The binder covers a surface of the small subunit of nitrite reductase (NAD(P)H) from Mycobacteriales that is made of β-strands, with adjoining loops and helical segments. It is a 70-residue minibinder, and each candidate is made from, and compared with, the best design so far, called the parent sequence. All structures and outcomes are computed predictions, with no experiment to confirm them.

Target sequence: MSVIDAQIAKLDSERLEWTSACPLSHLIPGRGVAVLLRGGEQVALFLLEDGTLRAVGNFDPYGRASVMSRGLVGDRDGEPIVVSPLLKQAFSLVDGRALDDESVSLPVYEIRVWAGVVQVHSTIRAVESVS

Starting binder sequence: SIKLAEYKVKLESGDEIIAEIYKENGIYFVYVSANDPIGINYNAETEEEAKEAVEEKIEVAKEVIELENQ

Folding the sequences together gives this model.
Amino acid sequence: MSVIDAQIAKLDSERLEWTSACPLSHLIPGRGVAVLLRGGEQVALFLLEDGTLRAVGNFDPYGRASVMSRGLVGDRDGEPIVVSPLLKQAFSLVDGRALDDESVSLPVYEIRVWAGVVQVHSTIRAVESVS
Amino acid sequence: SIKLAEYKVKLESGDEIIAEIYKENGIYFVYVSANDPIGINYNAETEEEAKEAVEEKIEVAKEVIELENQ
């Protein structure tokens, strides 16, 4: 049981949509950081070499541990990917799919930069126009 | 998850930063929070690594608070 679960139950505002992760200037191209969202979800946030920000779930479904932020960032045919440090499975940083197994994917999160701070949306891949 | 440690820092602005170390499934993580929704996390492989990261992540939280209050 975590204090975070209790805190989320008390919040009911727009503030639940975005979690501040770190200053943009702290990110290192090709490396990831972990972000803990309200509700207990962990997100792996990456700055790519081209300046693009990507965020996927931090839980590796093959290794069964929250380690994706420590994964090796690369590309496959121009698509950014991250490789798990445990079992070397590769996932797309665009849509989260496992490259060798279409039945497995990581959730994908939206990112923004506000006041120099990188923020992660609290819901997976926002499809707010679909209800 | 198991809470291993908690650190509290009060800033001159009146904000309070709380850093916590948790263990879950053999992974240690540092969670740093404040009055506003800040969710800085760091996943460590050992408790020693997590403790070393606490000071750094508290400083990150201070910078986030400063930037967001501008």

## Candidate 1

The binder receives tyrosine in place of Val60, in its helix. The starting design has no reliable pose, so the valine's contacts are unknown. With this mutation, the binder is predicted to bind the target less readily. Its placement remains uncertain, and no contacts explain the loss.

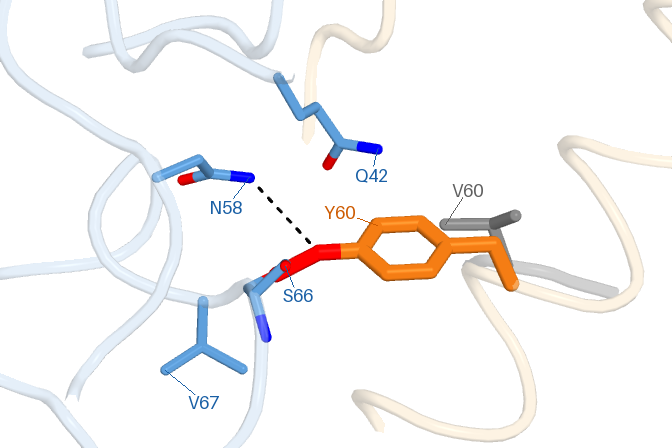
Tyrosine (orange) in place of Val60 (gray), with the parent laid onto the new pose near target Gln42, Ser66 and Val67 (blue). Each close-up shows one of several predicted models, with close polar atoms joined by dashes; the text goes by what most predictions agree on, which may be fewer bonds.

## Candidate 2

Aspartate in place of Asn41 puts a charge on the binder's fourth strand, at a position with no assignable contacts. In predicted binding, candidate versus parent sequence is about a tie. Exchanging one polar side chain for another of similar size leaves the pose unresolved, and the parent stays.

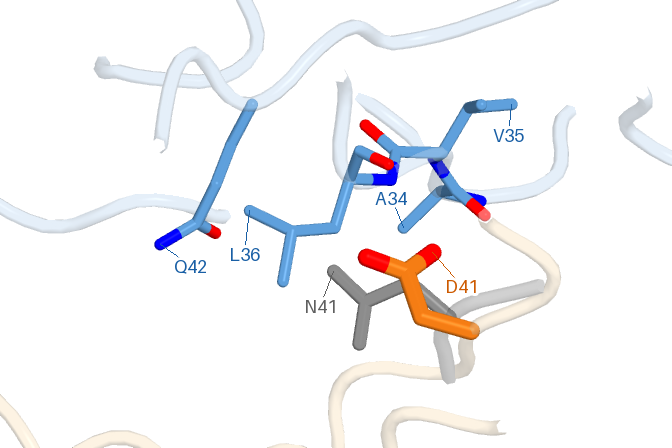
Aspartate in place of Asn41, with target Ala34, Val35, Leu36 and Gln42.

## Candidate 3

This candidate has glutamate in place of Ile38, another fourth-strand residue whose partners are unknown. Carrying it, the binder is impaired in predicted binding relative to the parent sequence. Neither design docks convincingly, so the cause remains open.

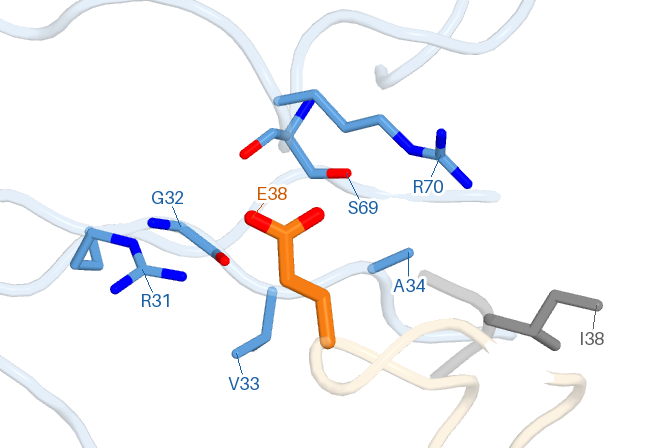
Glutamate in place of Ile38, with the parent laid onto the new pose near target Arg31, Val33 and Arg70.

## Candidate 4

Alanine in place of Asn41 trims a polar side chain with no established contacts to a methyl group. With alanine present, the binder is predicted to outbind the parent sequence by a wide margin. A defined pose emerges, in which Ala41 rests against target Ala34 and their backbones hydrogen-bond. A small side chain probably lets the strands approach closely enough to pair. This candidate becomes the parent.

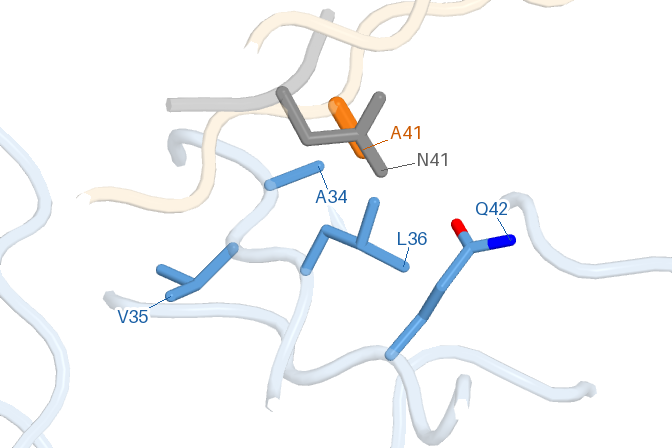
Alanine in place of Asn41, with target Ala34, Val35, Leu36 and Gln42.

## Candidate 5

Glutamate in place of Leu67 alters a binder helix residue that lies against target Pro23 and Val117. Relative to the parent sequence, the mutation makes the modelled interaction far weaker. Glutamate still touches Val117 but loses Pro23, and the binder shifts. This nonpolar patch probably offers a carboxylate little compensation for shedding its water.

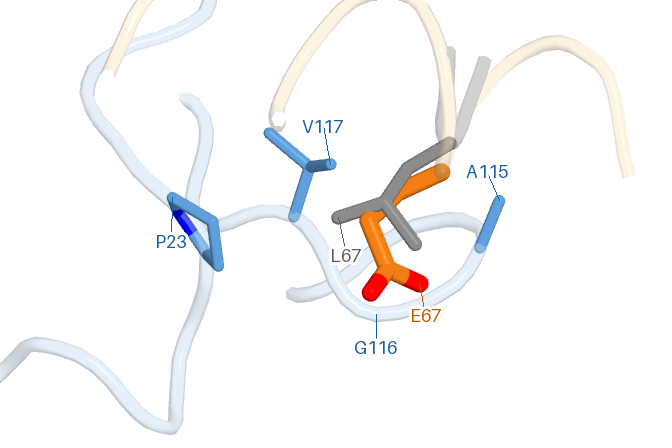
Glutamate in place of Leu67, with target Pro23, Ala115, Gly116 and Val117.

## Candidate 6

Valine in place of Gly39 adds a side chain where the binder's backbone hydrogen-bonds to the backbones of target Ser20 and Leu36. The binder is now expected to bind far less readily. It no longer has a dependable pose, which suggests that a branched side chain cannot fit where the main chains meet so closely.

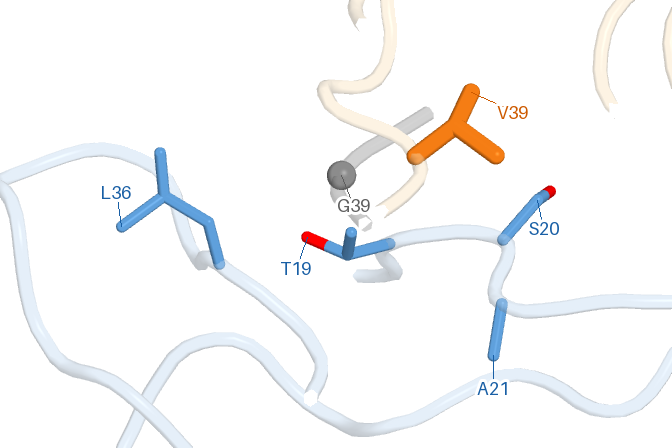
Valine in place of Gly39, with target Thr19, Ser20, Ala21 and Leu36.

## Candidate 7

Isoleucine in place of Ala41 enlarges the binder residue that touches and pairs with target Ala34. In predicted binding, the advantage goes heavily to the parent sequence. Isoleucine contacts target Ala34 and Val35, but the backbone hydrogen bond disappears, as do those from binder Tyr31 to target Gln42 and from binder Asn43 to the backbone of target Ser66. The bulk likely pries the strands apart, so nonpolar character alone seems insufficient here.

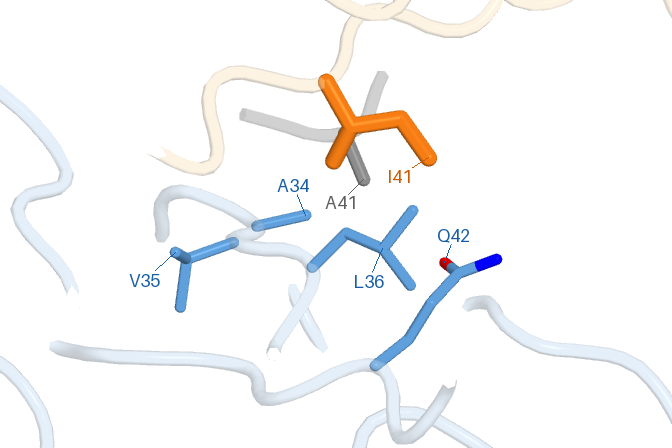
Isoleucine in place of Ala41, with target Ala34, Val35, Leu36 and Gln42.

## Candidate 8

The binder's helix takes phenylalanine in place of Val64, which nestles against target Cys22, Pro23 and Val117. Carrying this mutation, the binder is severely impaired in predicted binding compared with the parent sequence. The pose becomes uncertain, plausibly because an aromatic ring overfills a space suited to valine.

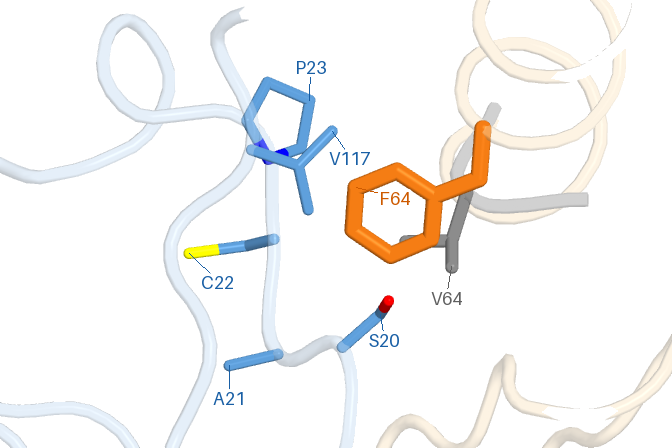
Phenylalanine in place of Val64, with target Cys22, Pro23 and Val117.

## Candidate 9

Leucine in place of Glu68 changes a binder helix residue that hydrogen-bonds to target Ser20 and Gln119 and touches target Val117. With leucine present, the modelled binder appears to outbind the parent sequence. The hydrogen bonds are gone, and only the Val117 contact remains. Leucine may suit that nonpolar neighbour better, while glutamate's bonds may scarcely have repaid the cost of desolvating it. The mutation is carried forward.

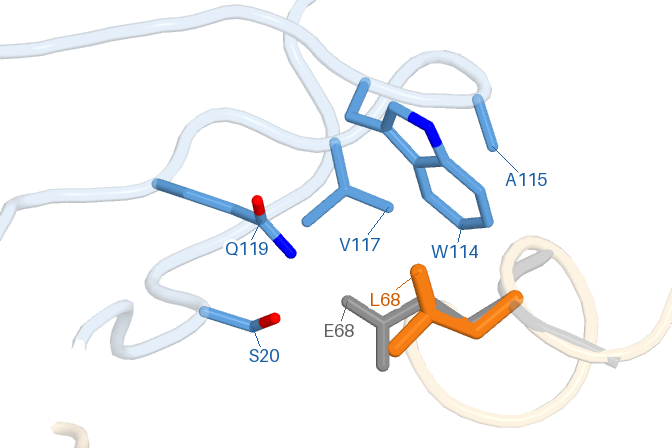
Leucine in place of Glu68, with target Ser20, Val117 and Gln119.

## Candidate 10

A binder loop receives glutamate in place of Pro37, which leans on target Leu16 and Arg38 and shares a backbone hydrogen bond with target Ser20. This candidate is computed to bind about as strongly as the parent sequence, which is retained. The Ser20 bond survives and the packing is lost, while the backbone of binder Asp36 gains a hydrogen bond to target Arg38. These changes may offset each other.

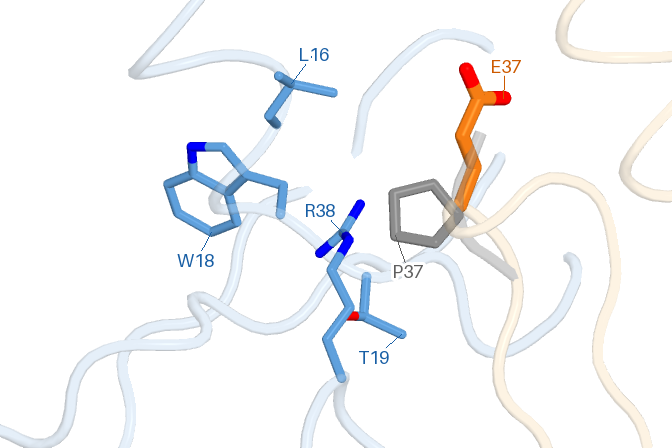
Glutamate in place of Pro37, with target Leu16, Trp18, Thr19 and Arg38.

## Candidate 11

Tyrosine in place of Val60 returns, now in a binder whose valine contacts target Cys22 and His26. Relative to the parent sequence, it makes the predicted interaction far weaker. Tyrosine keeps His26 but loses Cys22, suggesting that the large ring cannot settle where the compact valine sits.

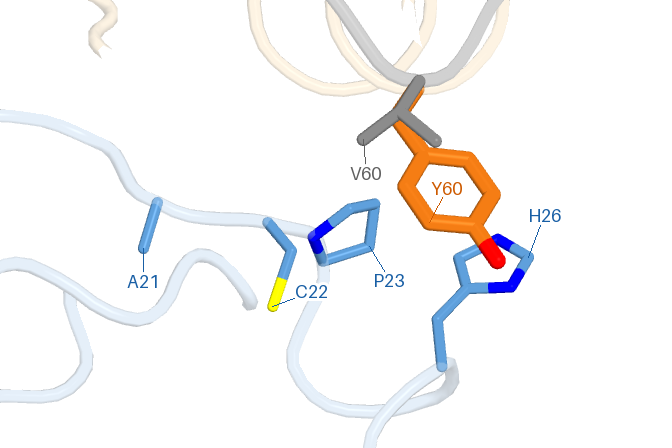
Tyrosine in place of Val60, with target Cys22, Pro23 and His26.

## Candidate 12

This candidate combines glutamine in place of Tyr31 with phenylalanine in place of Asn43. Tyr31, on the binder's third strand, touches target Leu36 and hydrogen-bonds to target Gln42; Asn43, on the fourth, bonds to the backbone of target Ser66 and touches target Arg70. The binder is predicted to bind much as before, and neither mutation is kept.

Glutamine retains only the Leu36 contact. Phenylalanine loses the Ser66 bond but lies against target Val67 and Arg70, its backbone hydrogen-bonding to the latter, and binder Ala41 now reaches target Gln42. Gains and losses may cancel, though the individual effects cannot be separated.

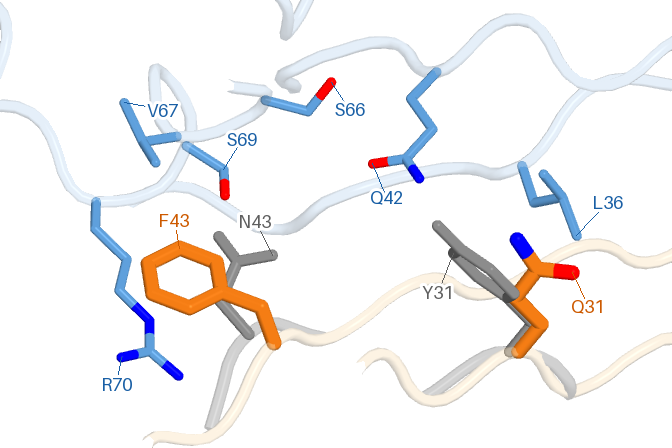
Glutamine in place of Tyr31 and phenylalanine in place of Asn43, with target Leu36, Gln42, Ser66, Val67 and Arg70.

## Candidate 13

Glutamate in place of Ile40 changes a fourth-strand binder residue that only grazes target Ala21, Ala34 and Leu36. The predicted comparison strongly favors the parent sequence. The candidate cannot be placed reliably. Isoleucine's light contacts hardly explain so large a loss, but a charge among these nonpolar neighbours could disrupt the strand pairing on either side.

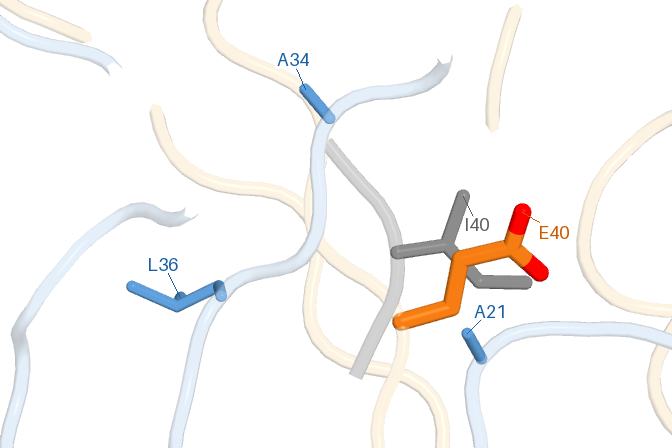
Glutamate in place of Ile40, with target Ala21, Ala34 and Leu36.

## Candidate 14

The binder's third strand takes tryptophan in place of Phe29, which just brushes target Ser66. Carrying it, the binder is essentially unchanged in predicted binding, and the parent sequence stays. Tryptophan makes fuller contact with Ser66, and binder Ile38 meets target Ser20. However, binder Pro37 loses target Leu16, and binder Asn43 loses its bond to the Ser66 backbone. The larger ring seems to trade some contacts for others.

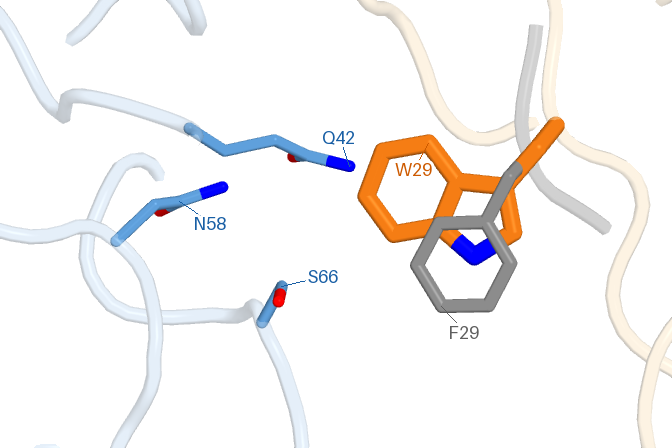
Tryptophan in place of Phe29, with target Gln42, Asn58 and Ser66.

## Candidate 15

Here the binder has tyrosine in place of Phe29 and aspartate in place of Asn43. The phenylalanine skims target Ser66, while the asparagine bonds to that residue's backbone and touches target Arg70. This candidate is computed to bind more strongly than the parent sequence.

Tyr29 rests on Ser66 and hydrogen-bonds to its backbone, and Asp43 contacts target Val67 and Arg70, forming a salt bridge with the arginine. The tyrosine hydroxyl may take over asparagine's bonding role while aspartate supplies a complementary charge. Neither mutation is tested alone, so the credit belongs to the pair, and both are carried forward.

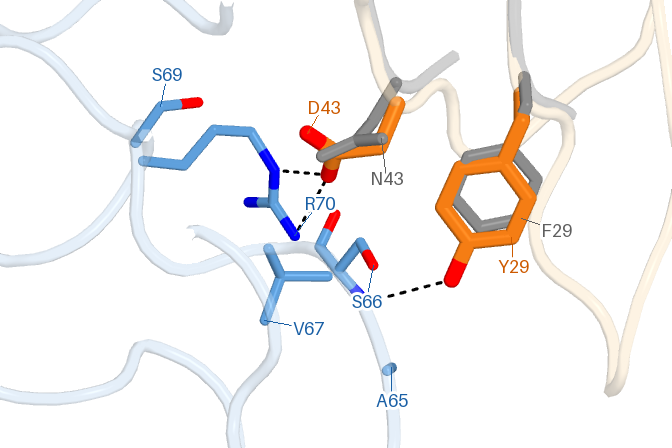
Tyrosine in place of Phe29 and aspartate in place of Asn43, with target Ser66, Val67 and Arg70.

## Candidate 16

Tyrosine in place of Pro37 replaces the binder loop residue that contacts target Leu16 and Arg38 and pairs with the backbone of target Ser20. Relative to the parent sequence, the modelled interaction is neither appreciably stronger nor weaker. Tyrosine keeps the Ser20 bond and lies against target Arg15 instead, while binder Asp36 loses its salt bridge and backbone hydrogen bond to that arginine. The new packing may balance these losses, and the mutation is not kept.

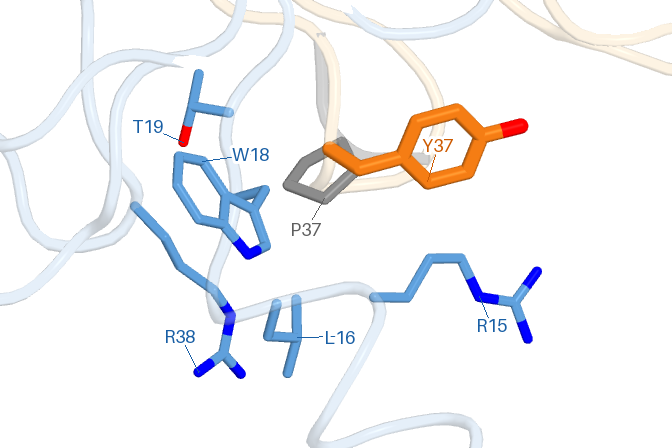
Tyrosine in place of Pro37, with target Arg15, Leu16 and Arg38.

## The resulting design

The best design overall is candidate 15, which has a confidently modelled interface and is predicted to bind far better than the start. It carries tyrosine in place of Phe29, alanine in place of Asn41, aspartate in place of Asn43 and leucine in place of Glu68.

Final binder sequence: SIKLAEYKVKLESGDEIIAEIYKENGIYYVYVSANDPIGIAYDAETEEEAKEAVEEKIEVAKEVIELLNQ

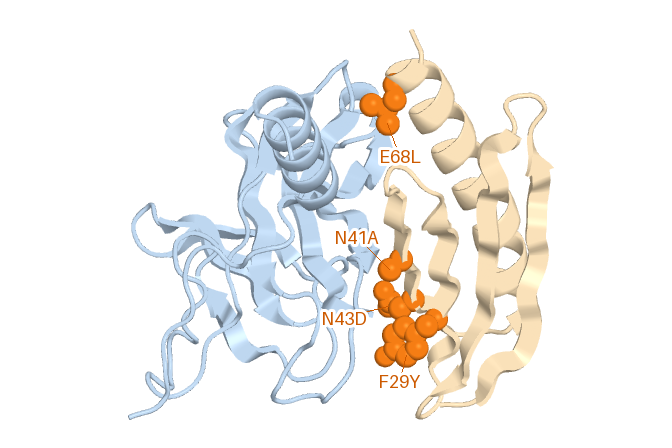
The whole final complex, with the target pale blue, the binder pale orange and the side chains that differ from the start as orange spheres.

The predictions favor a binder strand that pairs closely with the backbone of target Ser20, Ala34 and Leu36. This calls for very small residues, glycine at binder position 39 and alanine at 41, with a nonpolar isoleucine between them. Along the binder's helix they favor aliphatic side chains, valine at 60 and 64 and leucine at 67 and 68, over the patch formed by target Cys22, Pro23, His26 and Val117.

Polar contacts flank this core. Binder Tyr29 and Asp43 are favored together, facing target Ser66 and Arg70, and the model also shows binder Tyr31, Asp36 and Glu63 bonding to target Gln42, Arg15 and His26, respectively. Binder position 37 is tolerant, keeping its backbone bond with proline, glutamate or tyrosine. The predictions argue against added bulk at binder positions 39 and 41, asparagine or aspartate at 41, aromatic rings at 60 and 64, and glutamate at 40, 67 or 68.